# Reshaping a minibinder against a universal stress protein

The surface that this binder covered on the universal stress protein from Nitriliruptor sp. was a patchwork of loops and helices. One loop ran into a helix that exposed both nonpolar and acidic side chains, and a neighbouring loop joined a strand to another helix bearing acidic residues. The 63-residue binder laid two helices across this surface.

Target sequence: MTILVGYNASKESEGALREAAVAARARQVPLHLLFFHVHAPGDSMQQVERELHQGEELQANLNAIGEQLRDSGIEVETELRHGLKTQVADTLLEIADDIDAQMIVLGWRPRSRVTEAVLGGIAREVLRKTHRPVLSVPLDPEHR

Starting binder: DDEDEREYVAILAKFFAKIAMLEIRLRENPDEAVRKEFRSYKRHARKILKSFLRFLRRKARRA

This is the structural model for those sequences.
């Protein structure tokens, strides 16, 4: 039994990671941390070069996060995937099935009073398709 | 998803074009900075290709 969290270094995903770590600790289960690096087909060669640089730093940053969590007593696996934005939800669902996830944890950023428009297509698609519990972590208004 | 397939192909084409250009540069003038860049682009392209293969497998299972 494992908790799966989606992470992308955004403020909302930092909140999701904190809540996932709390849950993993309380339930005494492992944490599986997924970072999905999104690529866009319309990117310039300059953007491709930036993505390459980010990707090199990203693995090291992810390893460091894993070490910090392990030092706090959590069993952690970190995973880096690449792909299109449209593949993020399906990737989370596939990993959740592969590890038999107890829960999927996702962050989101409220942008207006119309919460459905801000919840994001990824979180909505996961909620629609999974039968697993989902913990949805909104970004605190003070940190927006 | 015919559009997602086209998007993957477009992204991979950019990476492979850069890899080919770097390979030519290395054959003409070996340079460690260029070699590191070449290896980095290949690693990235492999990860994107794996993602594309996963997408194709999902698509095939729906057919």
């Amino acid at each position: 039994m494992t908790i799966l969290v989606g992470y992308n270094a955004s403020k909302e995903s930092e909140g999701a990671l904190r809540e996932a770590a709390v849950a993993a600790r309380a339930r005494q289960v492992p944490l599986h941390l997924l970072f999905f690096h999104v690529h866009a087909p319309g990117d310039s060669m300059q953007q491709v070069e930036r993505e390459l640089h980010q990707g090199e730093e990203l693995q090291a940053n992810l390893n460091a996060i894993g070490e910090q969590l392990r030092d706090s007593g959590i069993e952690v696996e970190t995973e880096l995937r690449h792909g299109l934005k449209t593949q993020v939800a399906d990737t989370l669902l596939e990993i959740a099935d592969d590890i038999d996830a107890q829960m999927i944890v996702l962050g989101w950023r409220p942008r207006s009073r119309v919460t459905e428009a801000v919840l994001g297509g990824i979180a909505r698609e996961v909620l629609r398709k999974t039968h697993r519990p989902v913990l949805s972590v909104p970004l605190d208004p003070e940190h927006r | 998803d015919d559009e997602d397939e086209r998007e993957y192909v477009a992204i991979l084409a950019k990476f492979f074009a850069k890899i080919a250009m770097l390979e030519i540069r290395l054959r003409e003038n070996p340079d460690e900075a260029v070699r590191k860049e070449f290896r980095s682009y290949k690693r990235h392209a492999r990860k994107i290709l794996k993602s594309f293969l996963r997408f194709l497998r999902r698509k095939a299972r729906r057919a």

None of these binders was made or assayed, and every structure and binding effect is a computed prediction. Each mutant was built from, and compared with, the best design so far, called the incumbent.

## R54Y

When R54Y was introduced, the prediction was looser binding. Binder Arg54, on helix 2, had rested against target Arg81, bringing like charges together. Tyrosine removed that apparent repulsion and still touched Arg81, so the contacts did not explain the decline. Arginine stayed.

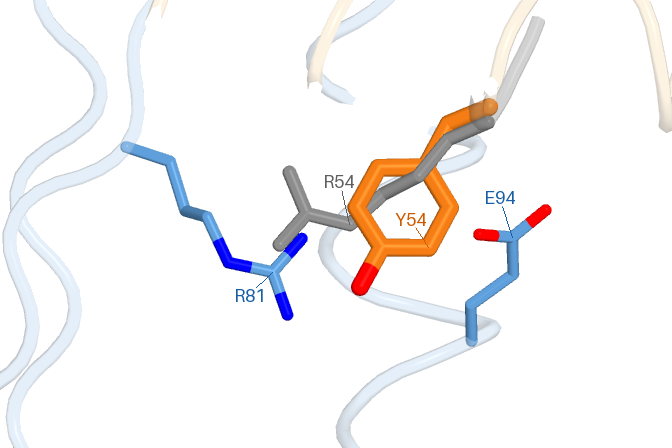
R54Y beside target Arg81 and Glu94, with the old side chain in gray, the new one in orange and target residues in blue. These views use one predicted model apiece and draw its polar contacts as dashes; the text goes by what most predictions agree on, which may be fewer bonds.

## R58Y

Swapped into the incumbent, R58Y impaired predicted binding. Binder Arg58, on helix 2, had hydrogen-bonded to target Gln87, lain against Asp90 and Glu94, and formed a salt bridge with Glu94. The mutant could not be placed reliably on the target and was dropped. A neutral ring was probably a poor substitute for a positive charge at this acidic patch.

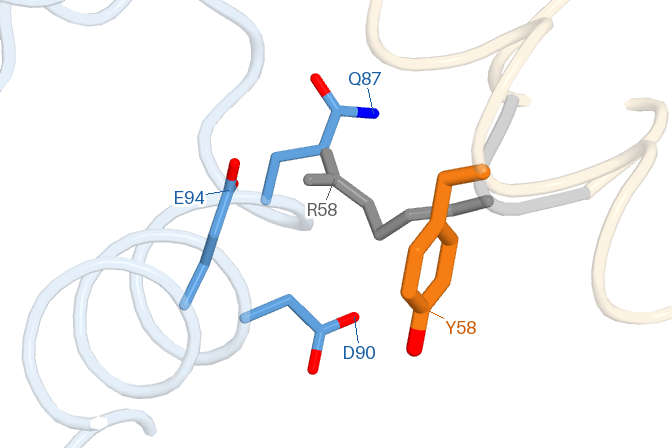
R58Y with target Gln87, Asp90 and Glu94.

## I48L

Consider I48L, which left predicted binding about the same. Binder Ile48, on helix 2, had leaned on target His39, and leucine did likewise. The two side chains are equally large and differ in branching, a distinction this contact seemed to tolerate. With nothing gained, the incumbent kept isoleucine.

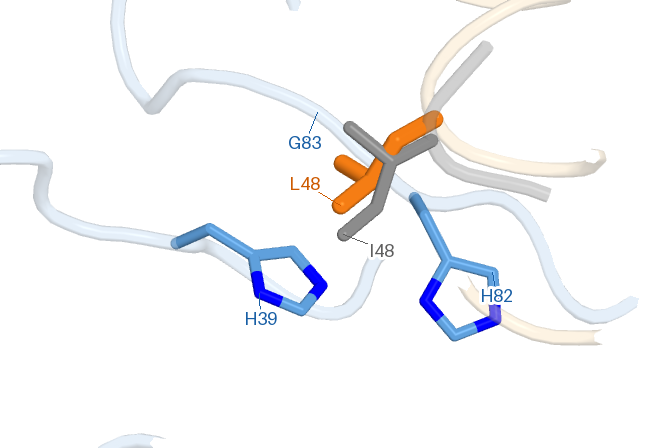
I48L near target His39, His82 and Gly83.

## Y8N

In silico, the affinity of Y8N fell far below the incumbent's. Binder Tyr8, on helix 1, had covered target Gly83, Leu84 and Gln87, where a loop met a helix. No dependable bound arrangement emerged with asparagine, which was probably too small and polar to replace the ring's broad surface. The change was rejected.

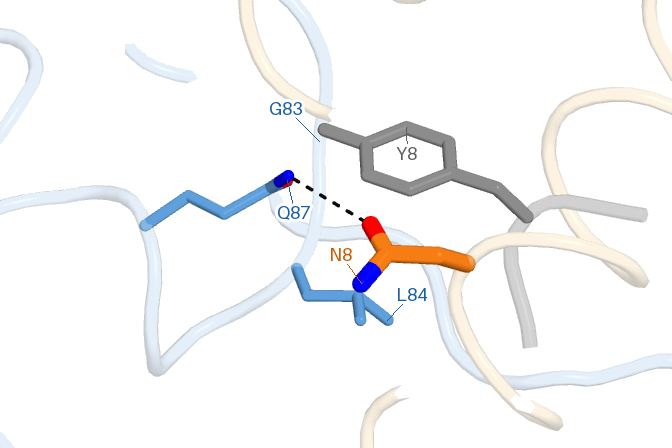
Y8N with target Gly83, Leu84 and Gln87.

## R58F

Introducing R58F loosened modelled binding, and arginine was retained. Phenylalanine could supply neither the hydrogen bond to target Gln87 nor the salt bridge to Glu94, and the mutant's position on the target was uncertain. Both aromatic replacements had now fared worse, suggesting that this site favored a flexible, positively charged side chain.

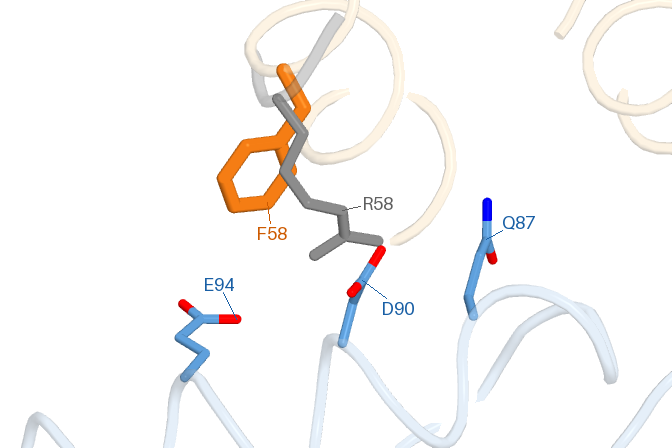
R58F beside target Gln87, Asp90 and Glu94.

## K14L

Placed in the incumbent, K14L severely impaired predicted binding. Binder Lys14, on helix 1, had touched target Val48, but the leucine mutant gave no trustworthy complex and was discarded. Although leucine might seem a natural partner for valine, its branched, nonpolar end may have suited the backbone of the adjacent target loop poorly.

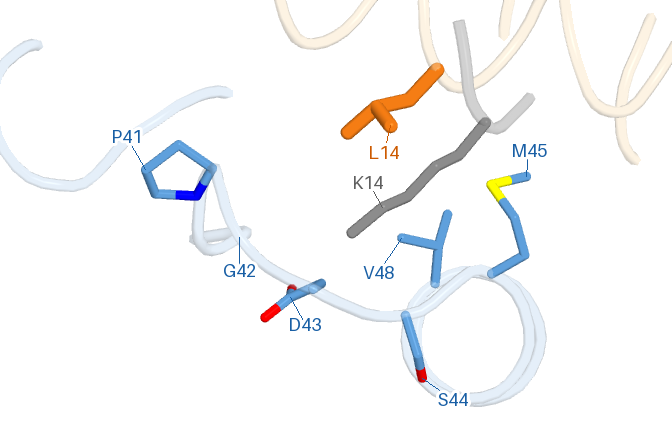
K14L with target Pro41, Gly42, Asp43, Ser44, Met45 and Val48.

## E7Q

Take E7Q, which made no appreciable difference to expected binding. Binder Glu7, on helix 1, had nestled against target Pro41 and Leu84, and glutamine preserved those contacts. Against these nonpolar partners, shape apparently mattered more than charge. The incumbent kept glutamate.

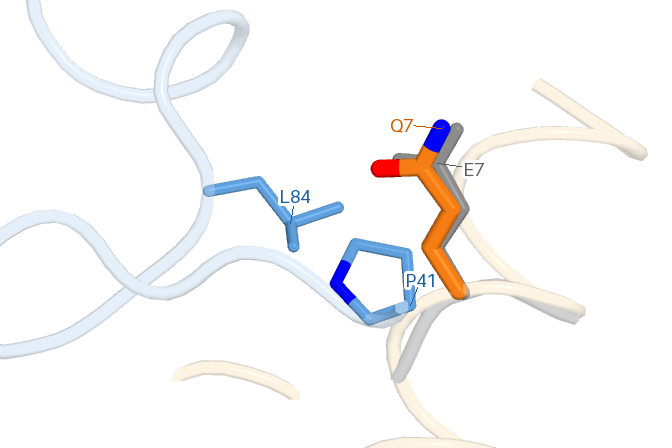
E7Q beside target Pro41 and Leu84.

## K14Q

The computed affinity of K14Q improved over the incumbent's. Where lysine had met only target Val48, glutamine also touched Pro41 and Gly42 and hydrogen-bonded to the Gly42 backbone. Elsewhere, binder Ala10 came against target Pro41, while binder Arg58 lost its packing against target Glu94.

An amide can satisfy an exposed backbone group as leucine cannot, which plausibly explained the opposite results at this position. K14Q was carried forward.

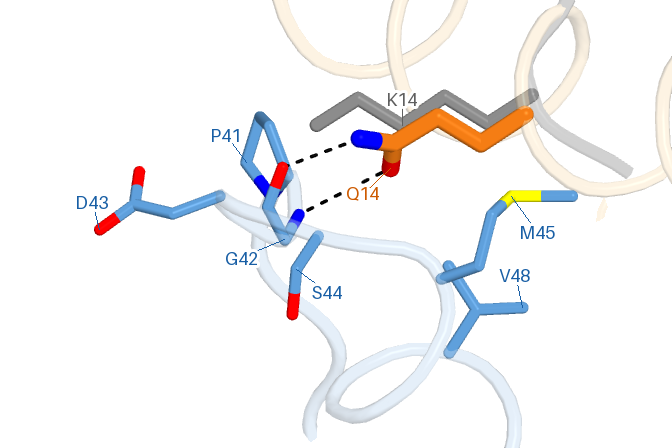
K14Q with target Pro41, Gly42, Asp43, Ser44, Met45 and Val48.

## A10P

With A10P introduced, predicted binding became far looser. Binder Ala10 had sat against target Pro41, whereas the mutant had no reliable placement. Proline lacks the backbone amide hydrogen that a helix uses for hydrogen bonding, so it probably distorted helix 1 amid several interface residues. Alanine stayed.

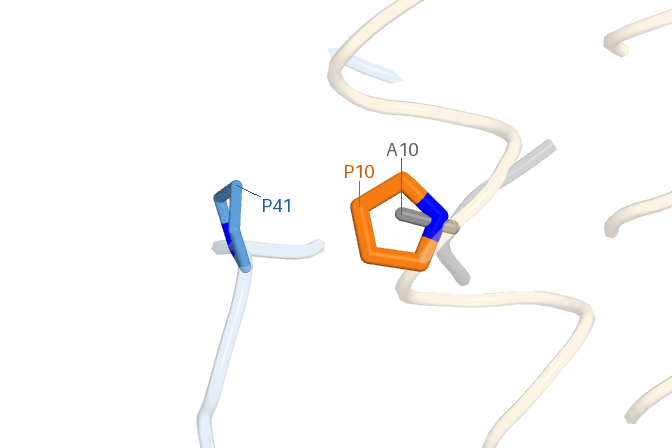
A10P next to target Pro41.

## R54E

Swapped into the incumbent, R54E greatly weakened modelled binding and was rejected. Reversing the charge might have turned the contact with target Arg81 into a salt bridge, but glutamate found no steady partner.

The surroundings of target Gln87 also changed. It lost its hydrogen bond with binder Asp4 and its packing with binder Tyr8 and Phe55, although it gained a hydrogen bond with Tyr8. Perhaps the nearby acidic helix of the target favored a positive charge at position 54, which would also fit the smaller decline with neutral tyrosine.

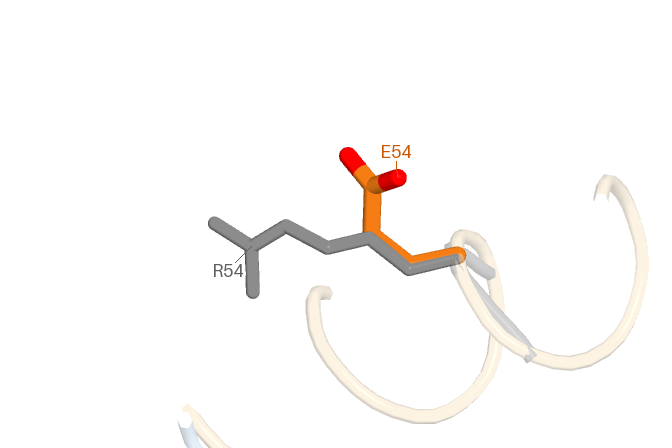
R54E, with the old binder laid onto the new pose and no target residue close enough to draw.

## H44W

Turn to H44W, which hurt predicted binding. In the incumbent, His44 on helix 2 had touched target Leu52 and Glu56. Tryptophan reached target His37, Leu52, Gly55 and His82 and hydrogen-bonded to Glu56, but binder Tyr8 lost its packing against target Gln87. The bulky ring may have enlarged its own footprint at the expense of the overall fit. Histidine was kept.

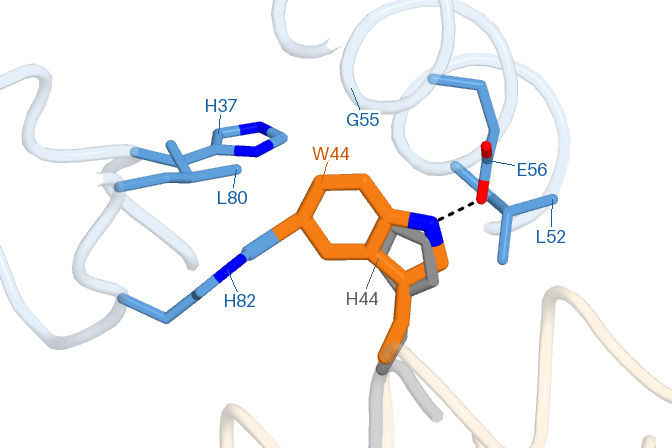
H44W among target His37, Leu52, Gly55, Glu56, Leu80 and His82.

## Y41A

In silico, the affinity of Y41A rose above the incumbent's. Binder Tyr41, on helix 2, had rested on target Leu52, and alanine still reached it. Binder Phe15 gained contact with target Leu52, and binder Lys18 with target Val48 and Glu49, while binder Gln14 drew away from target Pro41 and Val48.

Removing the ring probably let the binder settle more comfortably against this target helix. Y41A joined K14Q in the incumbent.

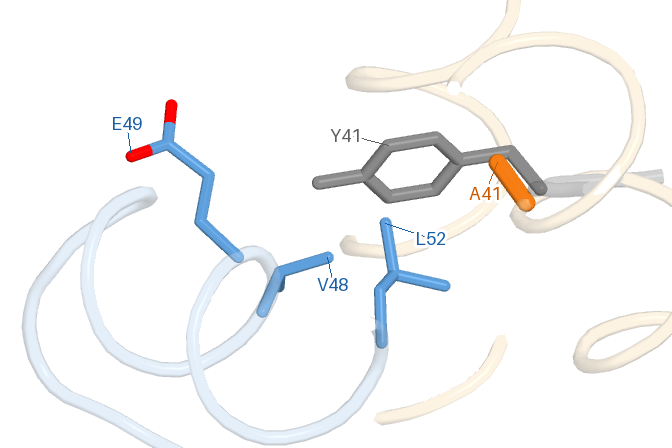
Y41A with target Val48, Glu49 and Leu52.

## K47G

When K47G was introduced, the prediction was tighter binding. Binder Lys47, on helix 2, had lain against target His82. Glycine only grazed that histidine, but neighbouring binder Ile48 now packed against it. Glycine usually costs a helix some stability, so clearing room for this nonpolar contact may have outweighed that cost. The change was carried forward.

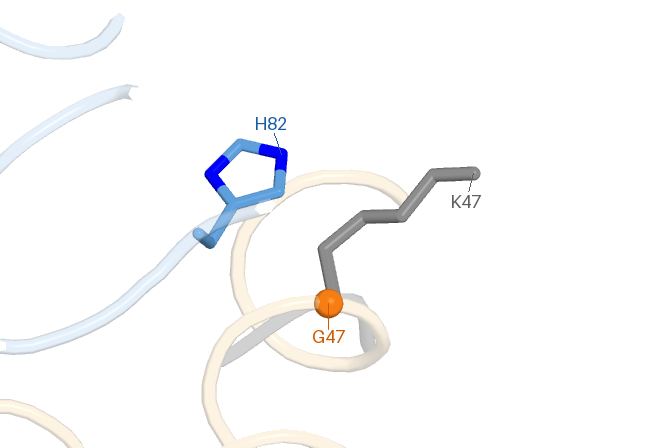
K47G beside target His82.

## A10V

Built into the incumbent, A10V left computed binding essentially unaltered. Binder Ala10 by then only brushed target Pro41, and valine made fuller contact. The position evidently had room for a larger side chain, supporting the idea that proline's trouble lay in the backbone. Valine was not adopted.

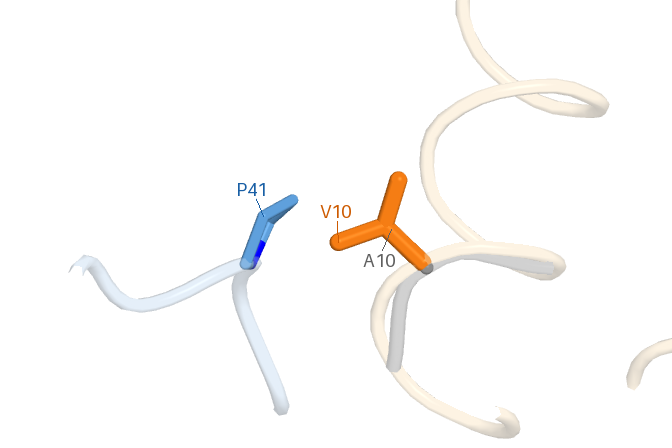
A10V next to target Pro41.

## F15K

Consider F15K, which hurt predicted binding badly. Binder Phe15, on helix 1, had covered target Val48 and Leu52. Lysine exchanged those contacts for a salt bridge with target Glu51, and binder Ile48 lost touch with target His82. A surface ion pair, competing with water, was probably poor compensation for uncovering a hydrophobic patch. Phenylalanine stayed.

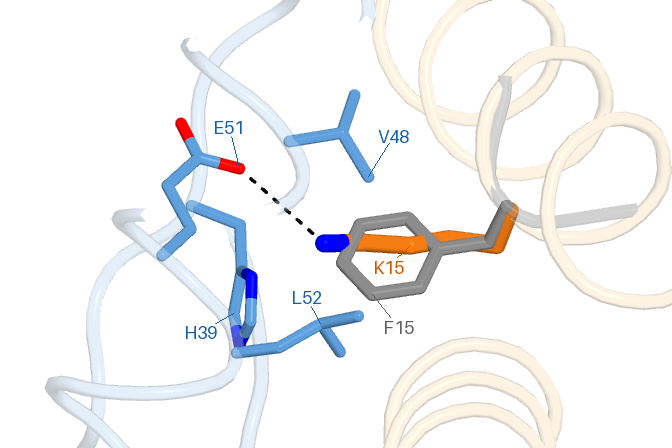
F15K with target His39, Val48, Glu51 and Leu52.

## Y8F

The modelled affinity of Y8F declined relative to the incumbent's, so tyrosine was retained. Both rings lay against target Leu84 and Gln87, leaving the loss unexplained by contacts alone. Since asparagine had fared far worse in its own comparison, the ring probably supplied much of this position's value, with the hydroxyl adding something further.

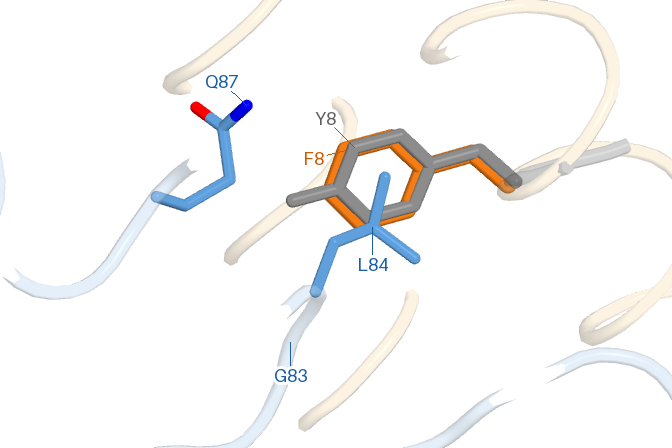
Y8F with target Gly83, Leu84 and Gln87.

## The resulting design

The best design combined K14Q, Y41A and K47G. It was predicted to bind far better than the starting binder, and its interface was modelled with confidence.

Final binder: DDEDEREYVAILAQFFAKIAMLEIRLRENPDEAVRKEFRSAKRHARGILKSFLRFLRRKARRA

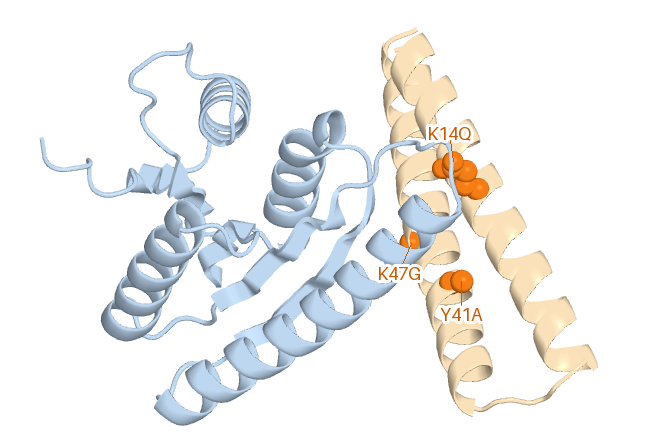
The whole final complex, with the target in pale blue, the binder in pale orange and the changes K14Q, Y41A and K47G as orange spheres.

## What this target wanted from a binder

On binder helix 1, the predictions favored tyrosine at position 8 against target Leu84 and Gln87, glutamine at 14 to reach the Gly42 backbone, and a hydrophobic ring at 15 over Val48 and Leu52. Binder Asp4, Ile11 and Lys18 also formed part of the interface, but were never varied.

On helix 2, they favored arginine at 58 for the target's Asp90 and Glu94, and arginine at 54 despite the nearby target Arg81. Histidine was preferred to tryptophan at 44, and either isoleucine or leucine served at 48 when compared. Small residues did better at 41 and 47, apparently by letting other binder side chains reach the target.

The predictions argued against proline at 10, aromatic replacements for those arginines, a negative charge at 54, leucine at 14, and giving up the rings at 8 and 15. Overall, they favored a binder that covered the target's nonpolar patches and met its loop backbone and acidic residues with suitable polar partners, without excess bulk in between.